Minibinder design against 2-amino-4-hydroxy-6-hydroxymethyldihydropteridine pyrophosphokinase from Alphaproteobacteria

Target sequence: MKVILVGIGSNLRSSEGSLPKENCLEALRRLSLKQVRIISTSSFFESEPIPDVRQPWYINLVIAVKTNMPPLILMECLLAIELEMGRKRTFTNGPRVIDLDLLAYNNKILNDVGLIIPHPRMYERAFVLKPLAEIAPDWLHPSTGKHINQLIEDLKPNQIARAIR

Starting binder sequence: NAENMTPEERKMAAFQILEAALREYLRVRKETGSFGKALRAFREAFEDGLEAAGISTSKREKIIREYKEYKRKHQ

In silico complex, binder last:
């Protein structure tokens, strides 16, 4: 099954004052304008930041998309959207108000130039796996063959990530 | 010159090259209003910068991923 998965997260207001959930929605709008078709969108989840629990909580979601962009081009597109949504007065050192991560690109496994797809640490995070399970409930990790349900069962305890209405 | 840099110095130079390319993206985006033109300008600036520093352009994806991890740690 061809599925391209993008993780989306925000825990800061934008410079224009928009809330984290609004930042996620704006990222979806910008992405849809770049010849990237959004096939499905998970619920929004709120999650406790790790490792620094003093930071504001995150709003997270996972989306499935379809695009003709190769993996590198899609990664660059995601980076450009993050940059455009960042604080305009800080060139590259300001805090990012949105995180867009390429999680998986079909069944592709890339380790040839230092790029690892699927994303090497996202399979350990409830704030990725729980929204992913909503939109790809039979997803198998391409490297390990583990089913998404097994990955969720294997999560370390005390990770708070829950759907919001 | 990459031949005279430690691995850590080379990594930080690659990050500086990426940041300069991101600034070029923003400049072209503002000037033209075009995502496509800005993305091409970004890619060209990134590739040209890496080549000038003697860093393989085959490492672009690695550099981008490492840069995002670096920025998260120092955010």
């Amino acid at each position: 099954m061809k599925v391209i998965l993008v993780g989306i997260g925000s825990n800061l207001r934008s410079s224009e004052g928009s809330l984290p959930k609004e930042n996620c929605l704006e990222a979806l709008r910008r992405l849809s304008l770049k010849q990237v078709r959004i096939i499905s969108t998970s619920s929004f989840f709120e999650s406790e930041p790790i490792p620094d629990v003093r930071q504001p909580w995150y709003i997270n979601l996972v989306i499935a998309v379809k695009t003709n962009m190769p993996p590198l081009i899609l990664m660059e597109c995601l980076l450009a959207i993050e940059l455009e949504m960042g604080r305009k007065r800080t060139f590259t050192n300001g805090p990012r108000v949105i995180d867009l991560d390429l999680l998986a690109y079909n069944n592709k496994i890339l380790n040839d130039v230092g790029l690892i797809i699927p994303h090497p640490r996202m399979y350990e995070r409830a704030f990725v796996l729980k929204p992913l399970a909503e939109i790809a409930p039979d997803w198998l990790h391409p490297s390990t063959g583990k089913h998404i349900n097994q990955l969720i069962e294997d999560l370390k305890p005390n990770q708070i990530a829950r759907a919001i209405r | 010159n990459a031949e005279n840099m430690t691995p850590e110095e080379r990594k930080m130079a690659a990050f500086q090259i990426l940041e300069a390319a991101l600034r070029e993206y923003l400049r072209v985006r503002k000037e033209t209003g075009s995502f496509g033109k800005a993305l091409r300008a970004f890619r060209e600036a990134f590739e040209d910068g890496l080549e000038a520093a003697g860093i393989s352009t085959s490492k672009r994806e690695k550099i981008i991923r490492e840069y995002k991890e670096y920025k998260r740690k120092h955010q």

All structures and changes in binding described here were predicted computationally, and none was confirmed by measurement.

Round 1. With K68N in the binder's third helix, predicted binding was far poorer, and the starting design remained the parent sequence. K68 had rested against target L79, formed salt bridges with E82 and D101, and hydrogen-bonded to the backbone of L100. The variant could not be placed reliably on the target. Asparagine is short and uncharged, so it probably could neither reach nor complement this acidic site.

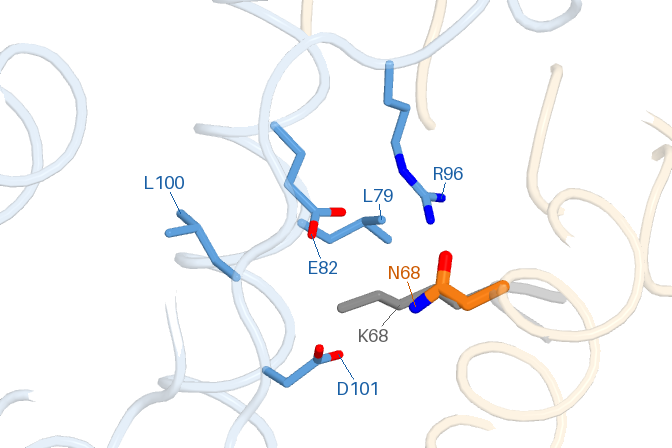
K68N laid onto the parent's pose near target L79, E82, L100 and D101, with the old side chain gray, the new one orange and target residues blue. Throughout, dashed lines are the polar contacts of just the one model drawn; the text follows the consensus of the predictions, so the two can differ.

Round 2. For F42L/R43Q/K59Y, predicted binding improved, and this variant became the parent sequence. In the binder's second helix, L42 kept the contact with target E76, while Q43 replaced the arginine's salt bridge to E76 with a hydrogen bond and gave up its contact with I73. In the loop, Y59 settled against target V113, which lysine had only grazed. Elsewhere, binder L18 gained target L79, and binder K71 lost a backbone hydrogen bond to target T92. Better nonpolar packing may have helped, but no swap was tested alone.

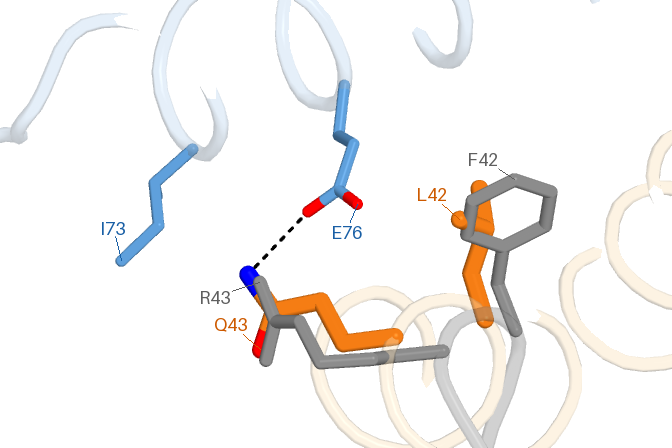
R43Q and F42L beside target I73 and E76.

Round 3. As far as modelled binding went, R29K was neutral, and it was not carried forward. At this position in the binder's first helix, lysine kept the salt bridge to target E84 but lost the arginine's packing against it. Binder E69 also gained a salt bridge to target R125. Either positive side chain seemed able to serve E84.

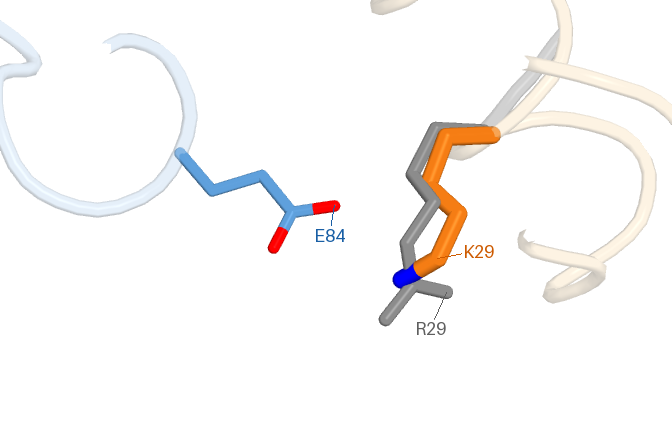
R29K beside target E84.

Round 4. With K68E, binding was expected to be much poorer, and the parent sequence stood. In that parent, binder K68 paired with target E82, D99 and D101, besides contacting L79 and the L100 backbone. No dependable model of the variant complex emerged. Glutamate would put a negative charge among these carboxylates, plausibly turning attraction into repulsion.

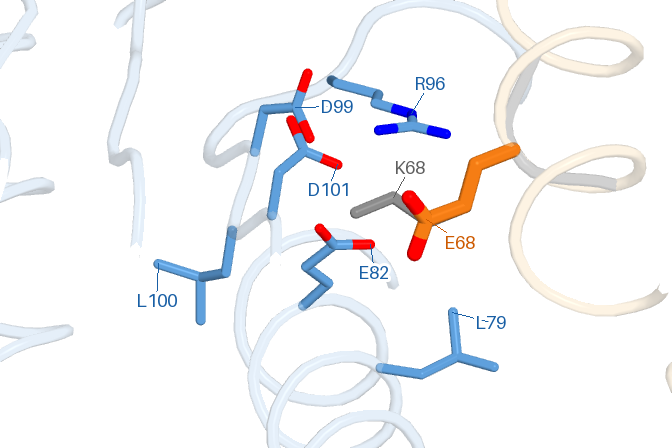
K68E laid onto the parent's pose near target E82, D99 and D101.

Round 5. In the case of K68I, predicted binding suffered, and the swap was dropped. Isoleucine kept the contact with target L79 but none of the lysine's polar bonds. The binder shifted: its L18 and L22 left target L79, its F35 and I64 reached target M69 and E76 respectively, and its K71 paired with target E82. The loss was smaller than with asparagine or glutamate, suggesting that nonpolar contact supplied part of the lysine's value and its charged tip the rest.

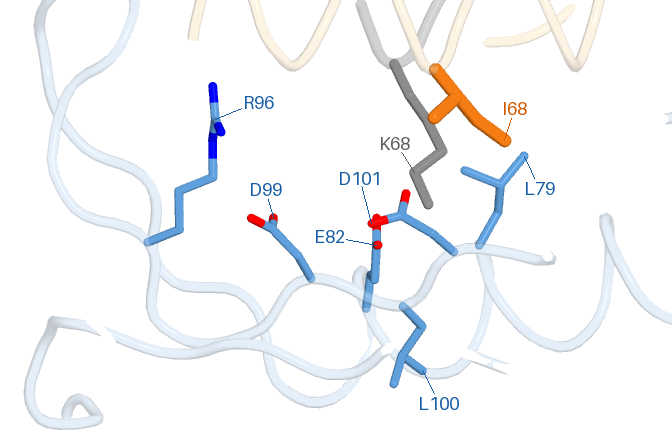
K68I near target L79, E82, D99 and D101.

Round 6. L22S/Y25R/R29K, all in the binder's first helix, was strongly detrimental to predicted binding and was not kept. L22 had covered target L79 and L83, Y25 had lain against A80, L83 and E84 with a hydrogen bond to E84, and R29 had paired with E84. The variant's position on the target was uncertain. Since R29K alone had been neutral, the likelier cause was putting polar side chains against this largely nonpolar helix face, though L22S and Y25R could not be separated.

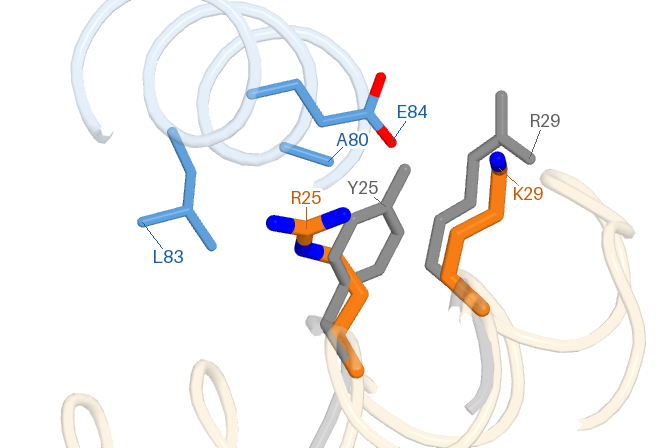
Y25R and R29K laid onto the parent's pose near target A80, L83 and E84.

Round 7. With L18N/L22Q/Y59Q, modelled binding was far weaker, so the parent sequence was retained. The binder's two first-helix leucines had met target L79, with L22 also reaching L83, and loop residue Y59 had covered target V113. No convincing bound arrangement was found. Each swap offered a polar amide to a hydrocarbon surface, which probably made burial less favorable, but their individual effects were unknown.

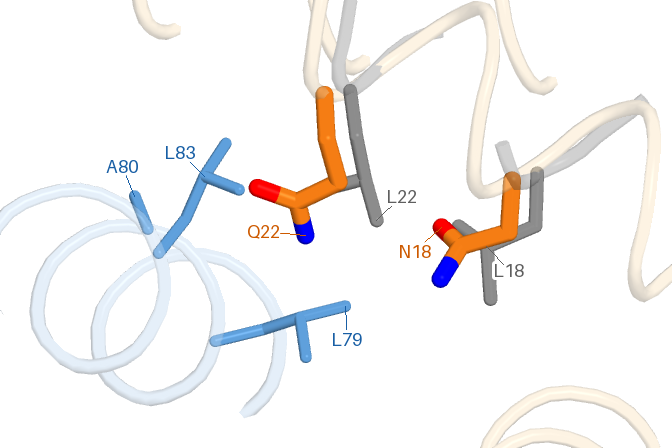
L22Q and L18N laid onto the parent's pose near target L79, A80 and L83.

Round 8. For F35W/R60G, predicted binding fell sharply, and neither swap was kept. In the binder's second helix, F35 had contacted target K34 and C77; tryptophan kept K34 but traded C77 for M69. In the third helix, glycine left almost nothing of R60's contact with target L72. The larger ring may have fitted poorly, and glycine may have loosened the helix, so either swap could have been responsible.

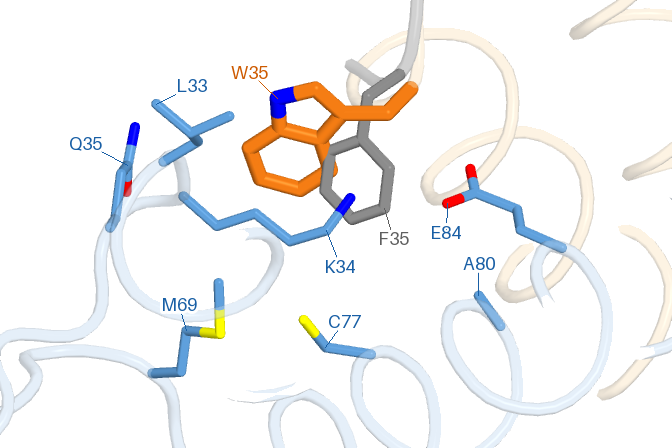
F35W near target K34, M69 and C77.

Round 9. As for L39F/K68P, the computed effect on binding was severely detrimental, and the parent sequence was unchanged. Binder L39, in the second helix, had leaned on target E76, and binder K68 had occupied the acidic site. The variant had no trustworthy placement. Proline removed the charge and would be expected to distort the third helix. Given the earlier results at position 68, that could have been enough, so little was learned about L39F.

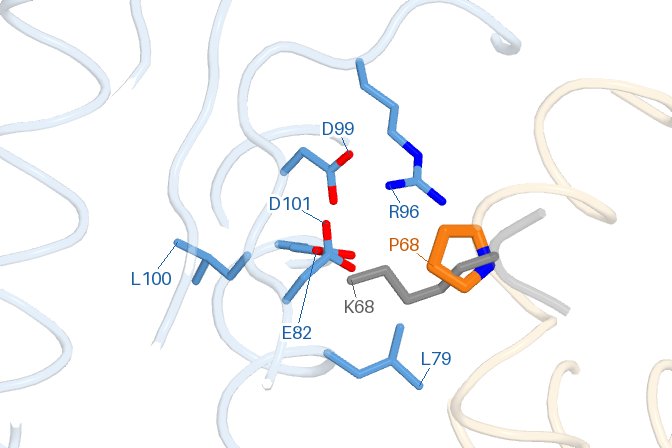
K68P laid onto the parent's pose near target L79, E82, D99 and D101.

Round 10. With L39R, binding was likely to be much poorer, and leucine was retained. Binder L39 had lain against target E76, and although arginine might seem a natural partner for glutamate, the complex could not be modelled with confidence. The position probably needed compact nonpolar packing against the target helix, with little room for a long, charged side chain.

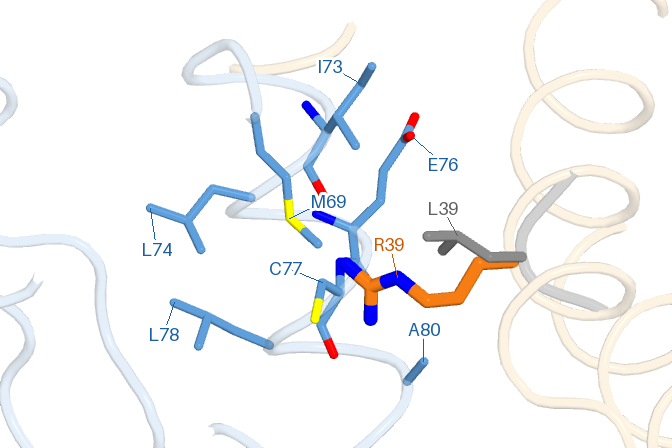
L39R laid onto the parent's pose near target I73, E76, C77 and A80.

Round 11. On the matter of F35E/R60N, predicted binding suffered heavily, and the pair was discarded. Binder F35 had contacted target K34 and C77, and binder R60 had contacted target L72. The variant's binding position was unresolved. Any attraction between glutamate and target K34 apparently did not compensate for what was lost, perhaps the ring's packing, although R60N may also have contributed.

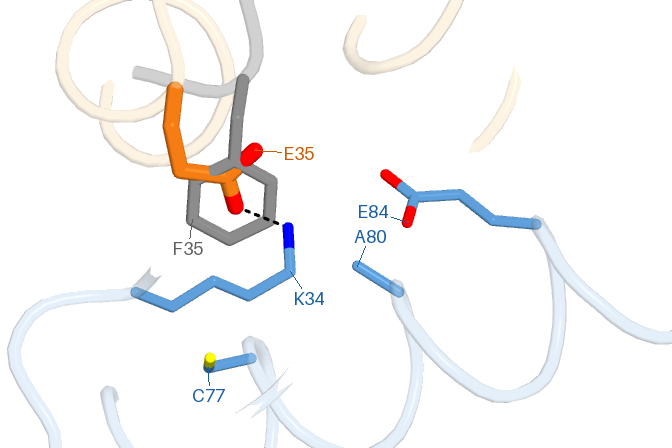
F35E laid onto the parent's pose near target K34, C77, A80 and E84.

Round 12. F35I was highly detrimental to modelled binding and was not carried forward. Isoleucine still touched target K34 but no longer reached C77, and nearby binder L39 lost target E76. This single swap indicated that being hydrophobic was not sufficient at position 35. Phenylalanine's reach and flat shape seemed to matter, consistent with the tryptophan and glutamate variants.

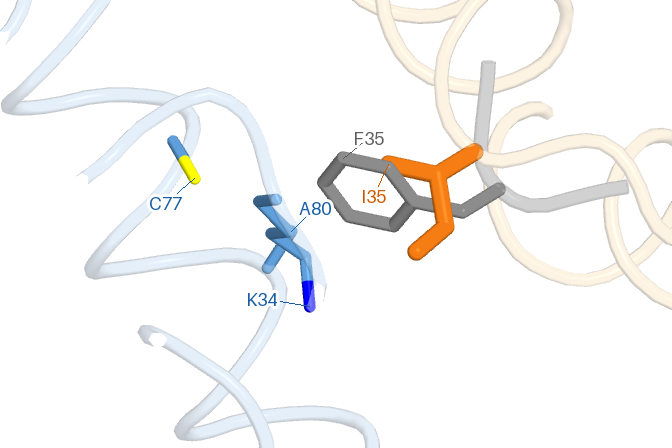
F35I near target K34, C77 and A80.

Round 13. With R60Q, binding was predicted to be better, and the variant became the parent sequence. Glutamine lay against target L72 as arginine had, so the contacts did not explain the gain. The result did suggest that binder position 60 needed no positive charge. Glutamine also suits a helix better than the glycine and asparagine tried earlier, but both of those had come with swaps at F35.

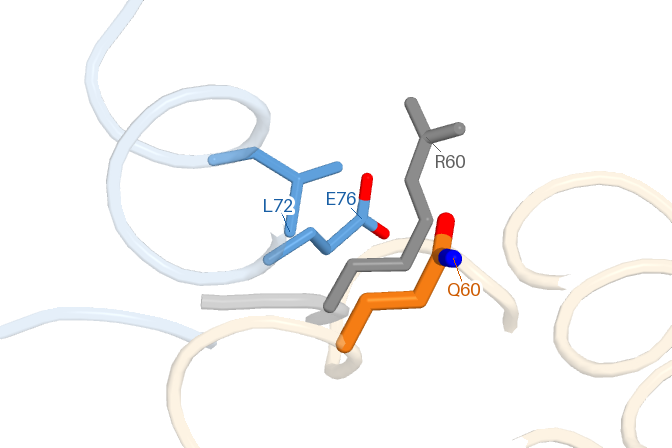
R60Q beside target L72 and E76.

Round 14. For Y25K/L26Y, predicted binding dropped steeply, and the parent sequence was kept. In the binder's first helix, Y25 had covered target A80 and E84 and hydrogen-bonded to E84, while L26 had met target L83. The variant could not be positioned with any certainty. Lysine removed a ring and tyrosine added bulk, and either might have spoiled the fit. As in round 6, a positive charge at position 25 did not rescue the variant, despite the nearby target E84.

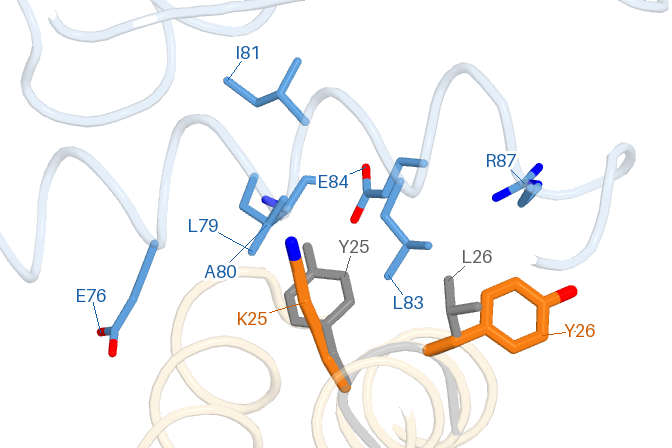
Y25K and L26Y laid onto the parent's pose near target A80, L83 and E84.

Round 15. As far as predicted binding went, I64L was detrimental, and isoleucine stayed. In the binder's third helix, I64 had spanned target M75 and L79. Leucine reached only M75, and binder K68 also lost its contact with L79. Because the two side chains have the same composition, the loss probably reflected where they branch.

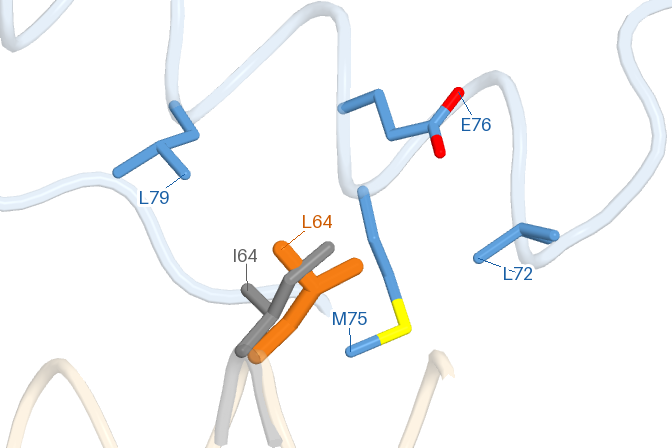
I64L near target M75 and L79.

Round 16. With Y25F/E61I, binding was expected to be better, and both swaps were carried forward. Binder F25 kept the packing against target A80 and E84 without the tyrosine's hydrogen bond. In the third helix, E61 had touched target L72, M75 and L115; isoleucine kept L72 and M75, left L115, and added P71 and I116. Binder F35 also spread onto target A80, I81 and E84. Replacing a carboxylate on a hydrophobic patch was a plausible benefit, but the swaps were not tested separately.

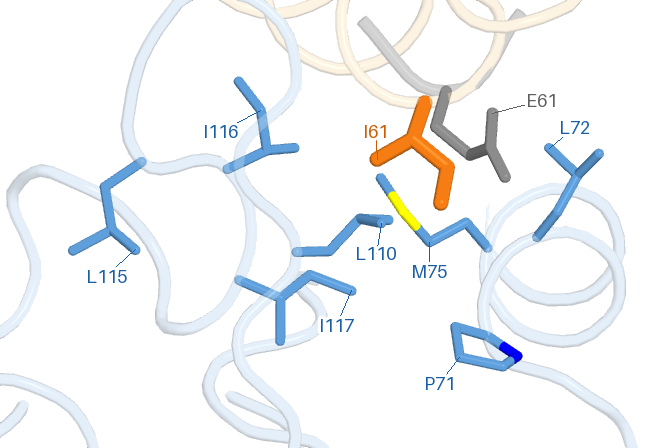
E61I among target P71, L72, M75, L115 and I116.

The best design overall came from round 16 and carried Y25F/F42L/R43Q/K59Y/R60Q/E61I. It had a confidently modelled interface and was predicted to bind far better than the starting design.

Final binder sequence: NAENMTPEERKMAAFQILEAALREFLRVRKETGSFGKALRALQEAFEDGLEAAGISTSYQIKIIREYKEYKRKHQ

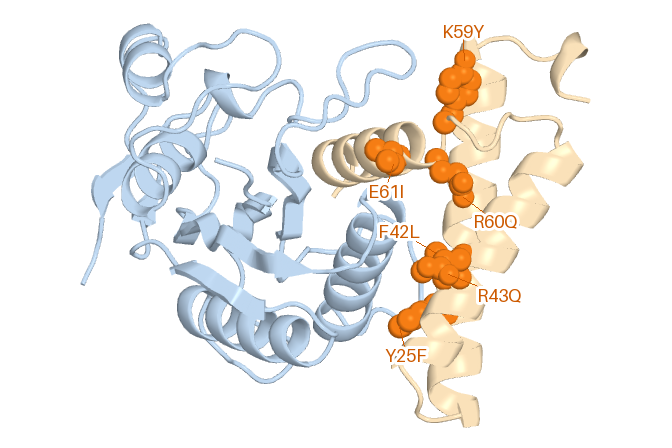
The final complex, with the target pale blue, the binder pale orange and side chains that differ from the start as orange spheres.

The predictions favored close nonpolar packing along the target helix from P71 to E84. Single swaps supported phenylalanine at binder position 35, leucine at 39 and isoleucine at 64. Grouped swaps suggested, less firmly, keeping leucines at 18, 22 and 26 over target L79 and L83, an aromatic ring at 25, tyrosine at 59 beside target V113, and isoleucine at 61 against target P71, L72, M75 and I116.

They also favored lysine at binder position 68, reaching past target L79 to the acidic site around E82 and D101. Arginine or lysine served at 29 opposite target E84, and glutamine was preferred to arginine at 60. Binder R65, hydrogen-bonded to the target backbone, and R72, paired with target D99 and D101, also sat in the final interface but were never varied. The changes to avoid, on these predictions, were removing or reversing the charge at 68, putting polar or charged side chains at the nonpolar contacts, and assuming that one hydrophobic shape could stand in for another at 35 or 64.